The binder covered an exposed, largely hydrophobic loop and the edge of a neighboring helix on its target, a subtilisin inhibitor domain-containing protein from Actinoplanes.

Target sequence: MIGLAATLAAVAGAAGPAAADTGDSGPRGAAHSKLTLTYQAKVVHLTCRPAGGDHPRPVQACATLRDIDGNPSRLKPGDAFCMLLYAPVTARVQGTWEGRSVRWQQTYGNSCEMARATGVLFQF

The starting design was a minibinder of 82 residues in four helices: NREELIDYIIELQEEDAYLRKEYHKRTGKDPPVSKALKEFIEELEKIAEASNERSFLEQLTDEQLEKLKELLEEDIEFYKKQ

Modelled complex:
């Protein structure tokens, strides 16, 4: 009986200039979903089942995606008012959700409109 | 009076949006946003919640309305020179 899995010694990436393991979010090859989220110059990588990647709130982001079956076109904006400052931003989601390809983008008139529509997904 | 100030701010916001959209159309570039205007709008959006513009503005203090007016006027003046 193998009592002991090799621990997730994330610091094991210290051999040589190996920051990759410490900056990496667990086993990406096993994740059911792998997505790249982009807005402006910011890019994060999100995995789901298991939740991970470098998104600051991966569990909540995955829950949001699960509620919409991985289809960002189904996001329902909140109803809070946003000022009408025209300062366009574009949000993008690319990758796979449970075996299906996802390629979505949406341009919003400003970041308030984006935040209202996307919630935790783009809070990074 | 305060109601007239709110009406004026609504007009300023519409003019500002028009000028910023025209800048984008003419130049092909996203219109820059002053840090002061962006940060003040973000602060106001944290402390007031409404479903429409007039109700939102009615929740602001006179000082906040005056500052919003000034920042919008500055942004408009910038884009008229562009």
């Amino acid at each position: 009986m193998i009592g002991l899995a090799a621990t997730l010694a994330a610091v094991a990436g210290a051999a040589g200039p190996a920051a990759a393991d410490t900056g990496d979010s667990g086993p990406r090859g096993a994740a059911h979903s792998k997505l790249t989220l982009t807005y402006q110059a910011k890019v994060v990588h999100l995995t789901c089942r298991p939740a991970g990647g470098d998104h600051p709130r991966p569990v909540q982001a995955c829950a949001t995606l699960r509620d919409i079956d991985g289809n960002p076109s189904r996001l329902k904006p909140g109803d809070a008012f946003c000022m009408l400052l025209y300062a366009p931003v574009t949000a993008r989601v690319q990758g796979t959700w449970e075996g299906r390809s996802v390629r979505w983008q949406q341009t919003y008139g400003n970041s308030c409109e984006m935040a209202r529509a996307t919630g935790v997904l783009f809070q990074f | 009076n305060r109601e007239e100030l709110i009406d004026y701010i609504i007009e300023l916001q519409e003019e500002d949006a028009y000028l910023r959209k025209e800048y984008h159309k003419r130049t092909g570039k996203d219109p820059p946003v002053s840090k002061a205007l962006k940060e003040f709008i973000e602060e106001l959006e944290k402390i007031a919640e409404a479903s429409n513009e007039r109700s939102f503005l009615e929740q602001l203090t006179d000082e906040q309305l005056e500052k919003l007016k000034e920042l919008l006027e500055e942004d408009i003046e910038f884009y008229k020179k562009q």

Every structure and binding outcome here was predicted, with no affinity measurements behind it. Each candidate added mutations to the baseline, meaning the best binder so far, and was compared with it.

## Candidate 1: E45F and F56Y

In binder helix 2, E45 hydrogen-bonded to the backbone of target M83 and lay against M83 and C112. In helix 3, F56 touched target F81 and M83. With E45F and F56Y, the modelled interaction got weaker.

Y56 kept both partners, while F45 met target C82 and C112 without the hydrogen bond. That loss was a plausible cause, though the mutations were not separated.

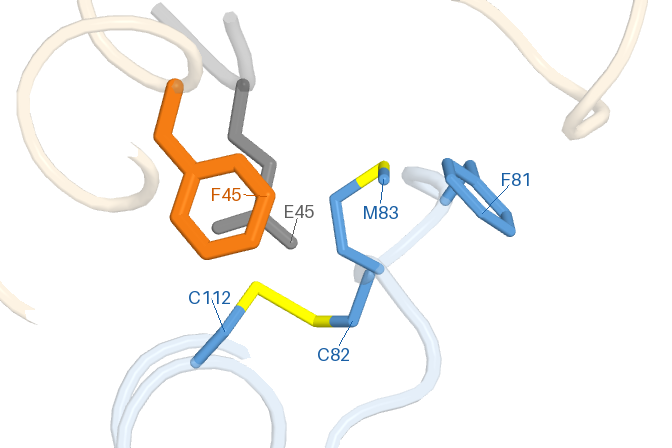
E45F beside target F81, C82, M83 and C112, with the old side chain gray, the new one orange and target residues blue. Only one of the repeated predictions is pictured each time, with dashes for its possible hydrogen bonds; the discussion ignores those that don't recur across predictions.

## Candidate 2: R20K and P31T

R20, in binder helix 1, rested on target L85 and Y86 and hydrogen-bonded to the Y86 backbone. The binder's loop residue P31 also touched Y86. The calculation strongly disfavored R20K with P31T.

No reliable binding arrangement emerged. Lysine keeps arginine's charge but lacks its flat, hydrogen-bonding guanidinium group, which may have mattered, as may the loss of proline's rigidity.

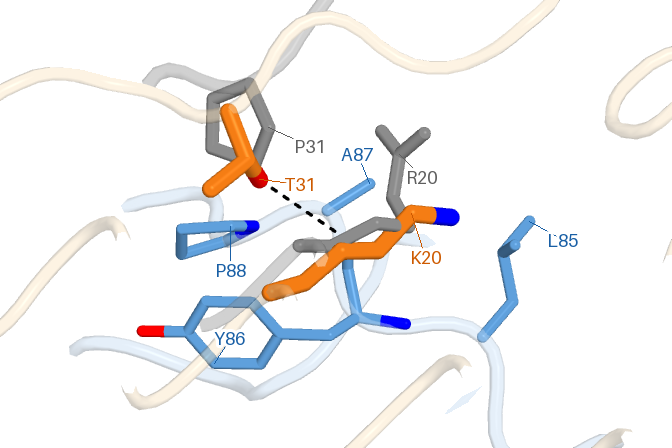
R20K and P31T with target L85, Y86, A87 and P88.

## Candidate 3: Q13I and A50Y

From helix 1, binder Q13 touched target L84 and hydrogen-bonded to its backbone. A50, in a binder loop, bonded backbone to backbone with target F81. Together, Q13I and A50Y were expected to reduce affinity sharply.

Y50 preserved its backbone bond. I13 contacted target M83 and L84, but its nonpolar side chain could not hydrogen-bond. Either that loss or tyrosine's bulk could have been responsible.

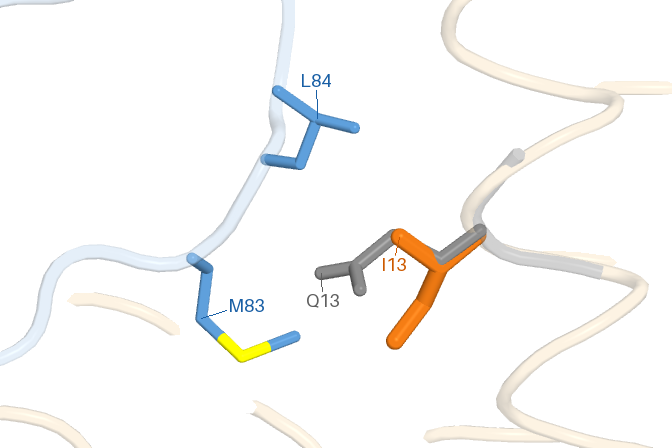
Q13I beside target M83 and L84.

## Candidate 4: Q13R and L68K

Q13R replaced the same partner of target L84, while L68K replaced a helix 4 leucine lying against target M83. The modelled interaction became much weaker.

The binder could not be placed with confidence. Both mutations brought positive charge toward hydrophobic target side chains, probably a poor match.

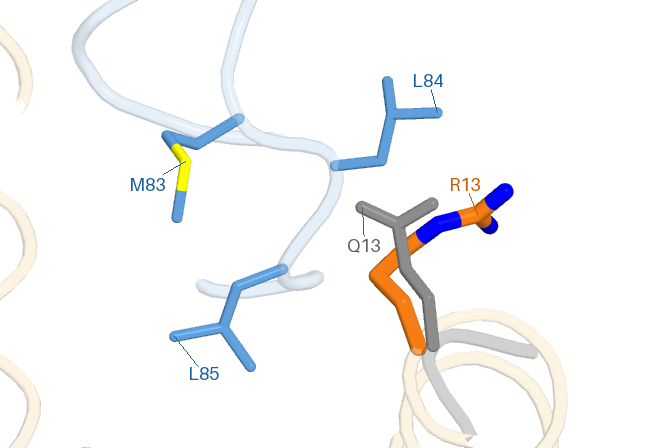
Q13R near target M83, L84 and L85.

## Candidate 5: D30P

Binder D30, in the loop after helix 1, leaned on target P88. The calculation favored D30P, and it joined the baseline.

P30 only grazed target P88, so direct contact did not explain the gain. Proline restricts backbone motion and may have steadied the loop in a suitable shape.

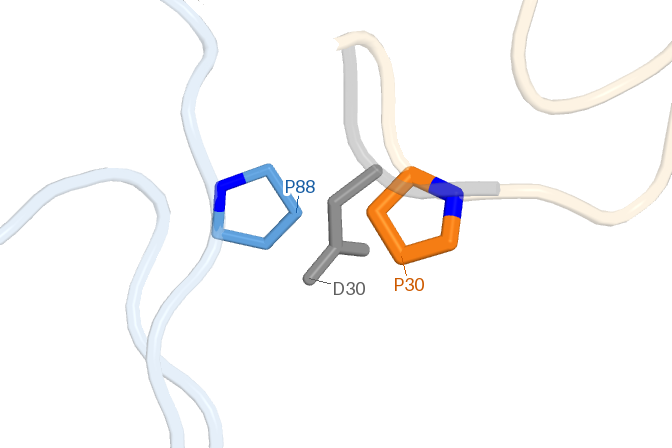
D30P next to target P88.

## Candidate 6: R20K and P31L

Binder R20 held target L85 and Y86, including the backbone hydrogen bond, and P31 now touched target Y86 and P88. A large drop in affinity was expected from R20K with P31L.

Again the complex had no dependable geometry. Threonine and leucine had fared alike, casting suspicion on what both candidates shared: the lysine and the missing proline.

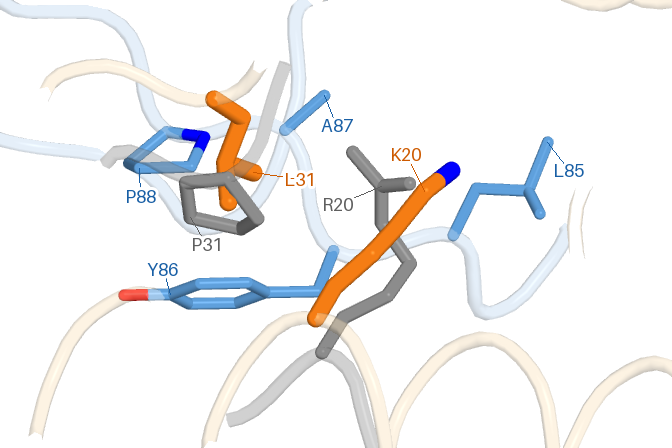
R20K and P31L alongside target L85, Y86, A87 and P88.

## Candidate 7: I41M

In helix 2, binder I41 sat against target M83 and L85. I41M left the modelled interaction essentially unchanged and was not adopted.

M41 reached the same two residues, although binder Q13 lost its hydrogen bond to target L84. The site appeared to accept either a branched or a flexible hydrophobic side chain.

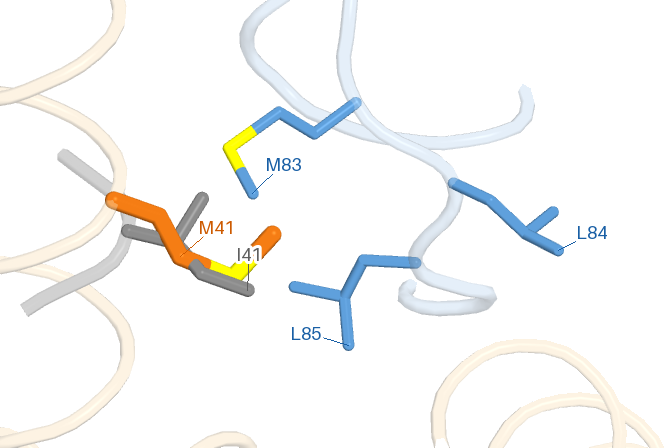
I41M with target M83, L84 and L85.

## Candidate 8: E45I and E53S

Binder E45 bonded to the target's M83 backbone and touched M83 and C112, while E53, in helix 3, lay on target F81. E45I with E53S was disfavored by the calculation.

S53 still met target F81, but I45 retained only target C112. The hydrogen bond to M83 disappeared, as did the one from binder Q13 to target L84, suggesting a looser hold on the loop's backbone.

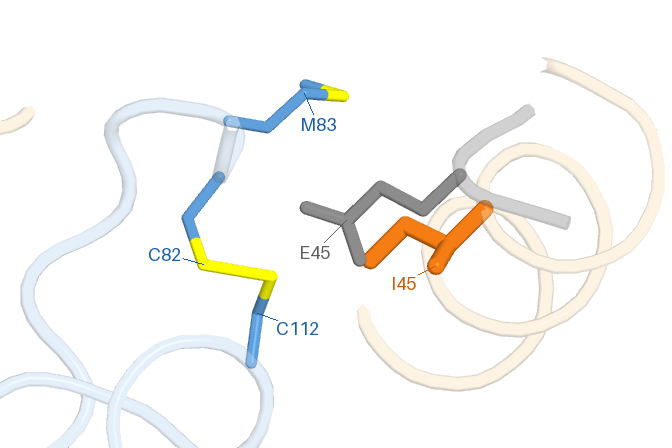
E45I beside target C82, M83 and C112.

## Candidate 9: Q13D and E45Y

Binder Q13 and E45 hydrogen-bonded to the backbones of target L84 and M83, respectively, and E45 also touched M83 and C112. With Q13D and E45Y, the modelled interaction got stronger, and both entered the baseline.

Each new residue kept its bond, D13 lying against target M83 and L84, and Y45 against C82 and C112. Binder E14 gained contact with target L84, and P30 with P88, while binder I41 lost target L85 and F56 lost M83. Reshaping the packing while preserving both bonds probably helped, but neither mutation could be credited alone.

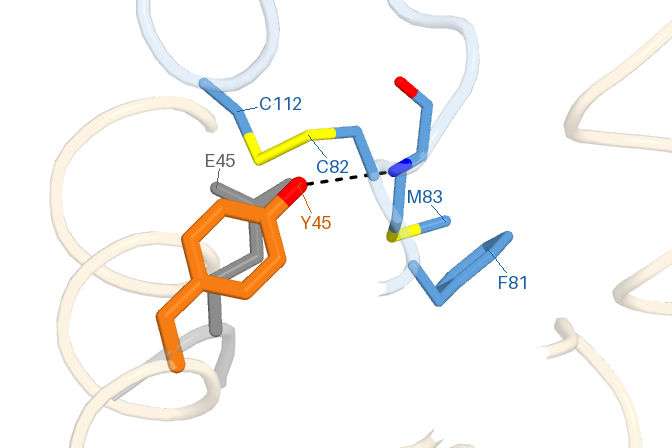
E45Y among target F81, C82, M83 and C112.

## Candidate 10: L68M

Binder L68 contacted target M83 from helix 4. Expected affinity stayed about level with L68M, so the baseline kept leucine.

M68 made the same contact, as might be expected of a similarly sized nonpolar residue.

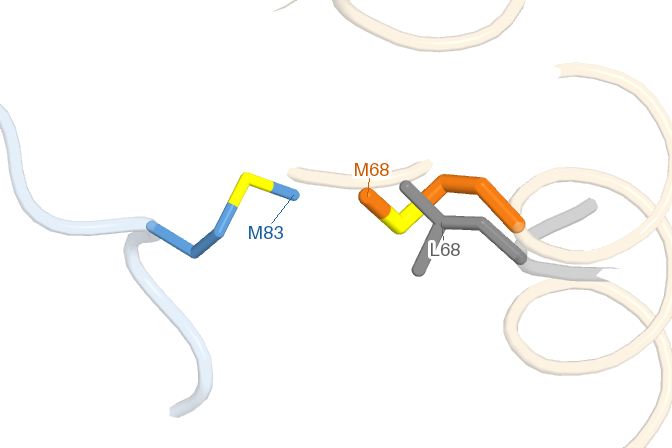
L68M next to target M83.

## Candidate 11: F56L

In this baseline, binder F56 touched only target F81. F56L was expected to reduce affinity greatly.

Yet L56 reached target F81 and M83, and binder I41 regained target L85, so the added contacts gave no explanation. An aromatic ring may have fitted F81 better or supported the binder's own helices.

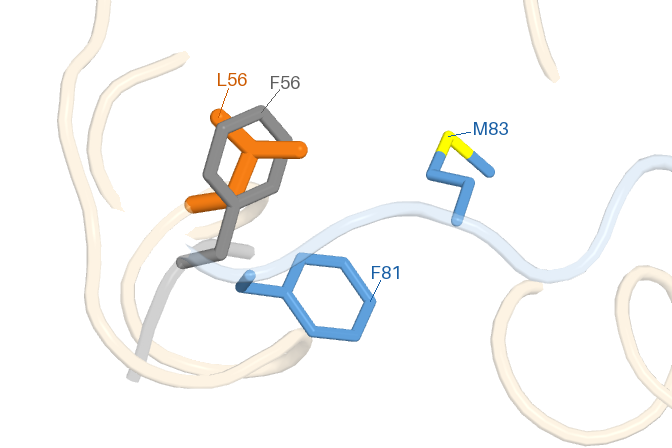
F56L with target F81 and M83.

## Candidate 12: P31Y

The binder's loop residue P31 rested against target Y86. P31Y weakened the modelled interaction.

Y31 found no lasting partner on the target, and contact with target L85 passed from binder R20 to V33. Exchanging a compact, rigid residue for a bulky one likely rearranged the loop.

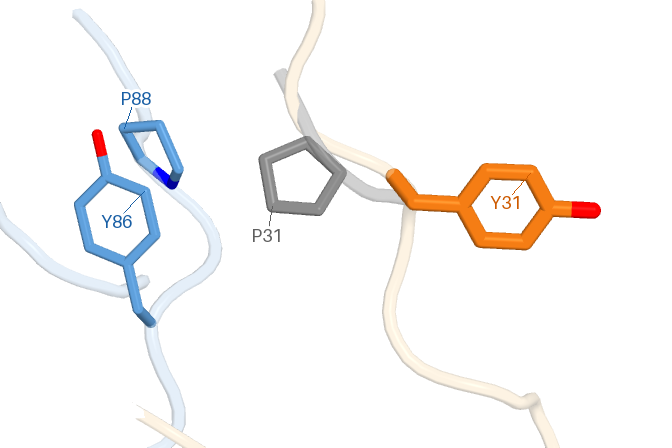
P31Y near target Y86 and P88.

## Candidate 13: R20K and H24Y

From helix 1, binder R20 and H24 both touched and hydrogen-bonded to target Y86, with R20 also reaching target L85. The combination of R20K and H24Y was heavily disfavored by the calculation.

The predicted placement was too uncertain to interpret. R20K had now accompanied this result with P31 intact, which pointed toward a need for arginine, although the larger Y24 might also have crowded target Y86.

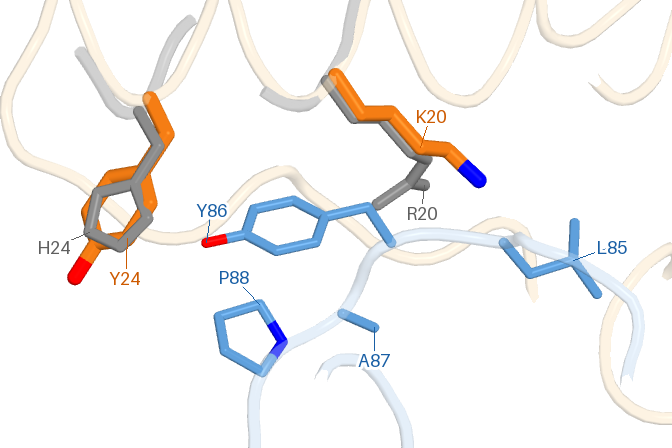
R20K and H24Y with target L85, Y86, A87 and P88.

## Candidate 14: S34P and Y79Q

Neither binder S34, in the loop before helix 2, nor Y79, in helix 4, touched the target consistently. S34P with Y79Q was expected to enhance affinity, and the pair was carried forward.

P34 settled against target L85, joined by binder K38 and I41. Binder Y45 added packing with target M83, while P31 left target Y86. Q79 still had no stable target contact. A snugger enclosure of the hydrophobic L85 was a likely reason, though an indirect contribution from Y79Q remained possible.

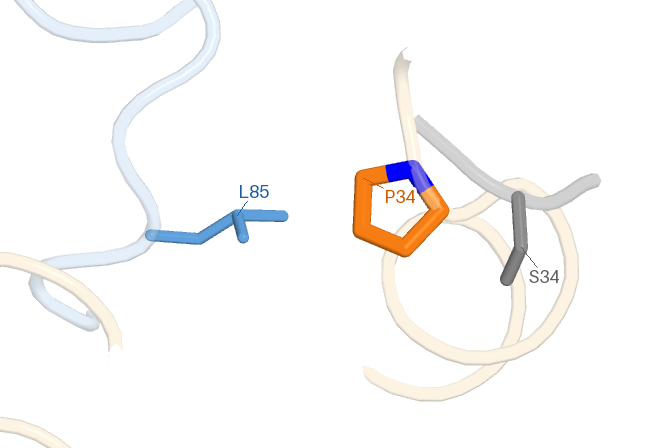
S34P beside target L85.

## Candidate 15: K21I and Y45V

Binder K21, in helix 1, lay along target Y86. Y45 covered target C82, M83 and C112 and bonded to the M83 backbone. K21I and Y45V made the modelled interaction far weaker.

I21 still touched target Y86, and binder P31 and F56 recovered target Y86 and M83, respectively. V45, however, lost steady contact altogether, suggesting that valine was too short to span the gap.

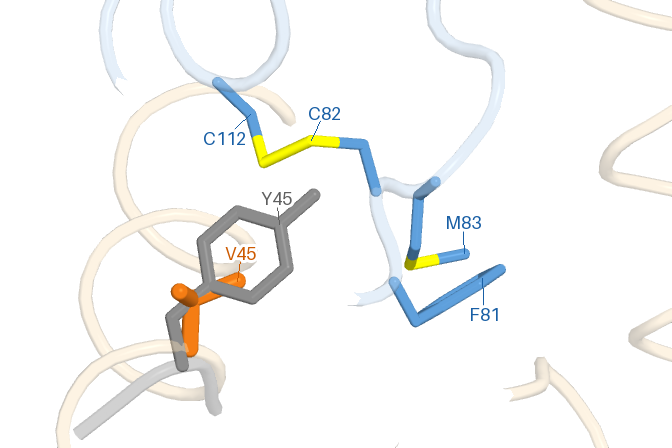
Y45V with target F81, C82, M83 and C112.

## Candidate 16: R20W and L68A

Binder R20 lay across target L85 and Y86, bonding to the latter's backbone, and L68 met target M83. The calculation disfavored R20W with L68A by a wide margin.

No trustworthy bound structure resulted. Tryptophan may have been unable to reproduce arginine's bonding geometry, and alanine may have left a cavity beside target M83.

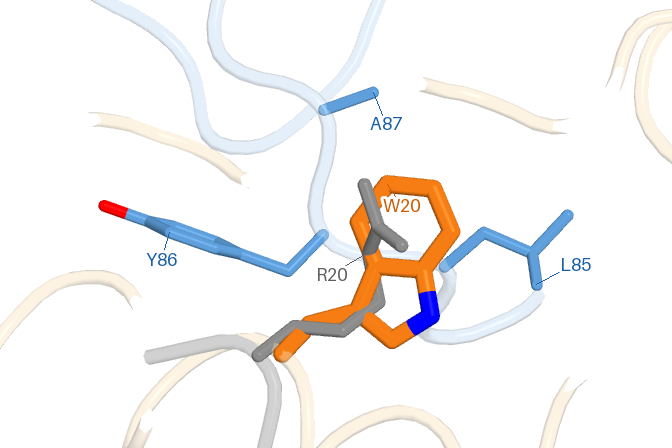
R20W near target L85, Y86 and A87.

## Candidate 17: E14A and E42H

Binder E14, in helix 1, contacted target L84, while E42, in helix 2, just brushed target S111. E14A with E42H made little difference to expected affinity, and the baseline stood.

A14 scarcely reached target L84, and H42 had no persistent target partner. Both glutamates seemed peripheral, unless opposing effects cancelled.

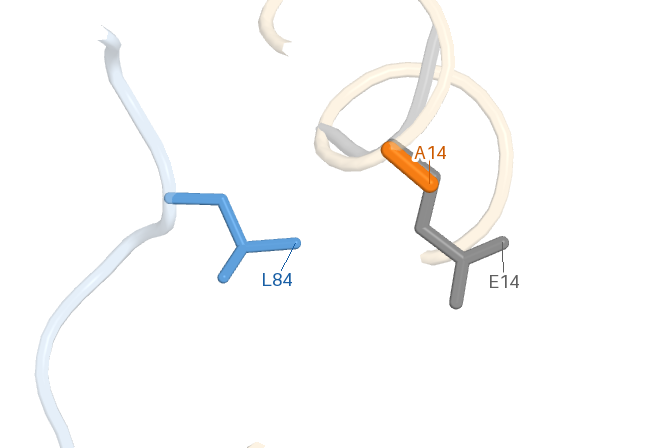
E14A next to target L84.

## Candidate 18: Y45F

Y45F removed only the hydroxyl from the binder tyrosine that touched target C82, M83 and C112 and bonded to the M83 backbone. The modelled interaction got weaker.

F45 lay against target F81, C82 and M83, without the hydrogen bond or the C112 contact. This single mutation gave the clearest sign that the polar tip contributed something beyond the ring.

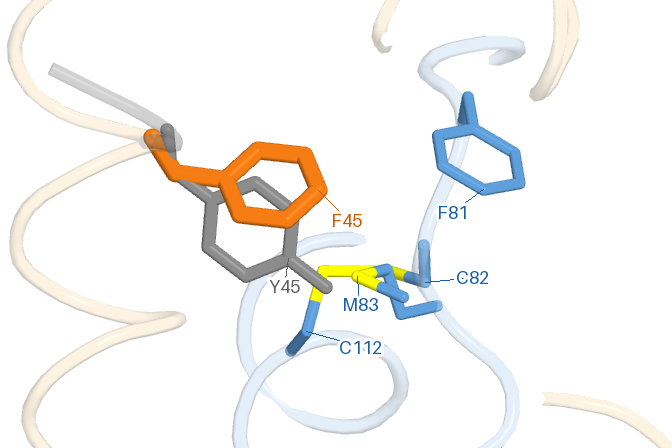
Y45F among target F81, C82, M83 and C112.

## What the predictions favored

The best design was candidate 14, which carried Q13D, D30P, S34P, E45Y and Y79Q. Its interface was confidently predicted, and the calculation strongly favored it over the start.

Final sequence: NREELIDYIIELDEEDAYLRKEYHKRTGKPPPVPKALKEFIEELYKIAEASNERSFLEQLTDEQLEKLKELLEEDIEFQKKQ

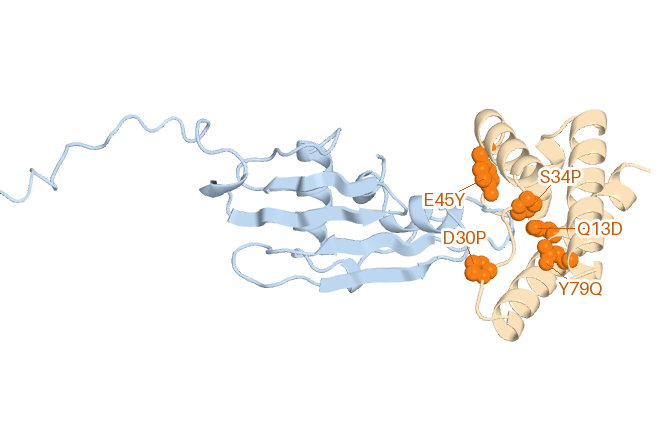
The final complex, with the target pale blue, the binder pale orange and side chains that differ from the start as orange spheres.

The predictions favored a binder that hydrogen-bonded to the target loop's backbone while enclosing its hydrophobic side chains. Binder A50, Y45, D13 and R20 bonded to the backbones of target F81, M83, L84 and Y86, respectively. Position 45 did best with a ring bearing a polar tip. Arginine at 20 and a hydrogen-bonding aspartate or glutamine at 13 also appeared preferred, though these positions were only mutated in pairs.

Around those bonds, the favored binder placed aromatic F56 against target F81, medium-sized nonpolar residues at 41 and 68 against target M83, and H24 against target Y86. Prolines at 30, 31 and 34 suited the binder's loop. The changes to avoid, by these predictions, were removing the hydrogen bond or reach at 45, the ring at 56 or the proline at 31 and, less certainly, replacing R20 or putting a charged or tiny residue at 68.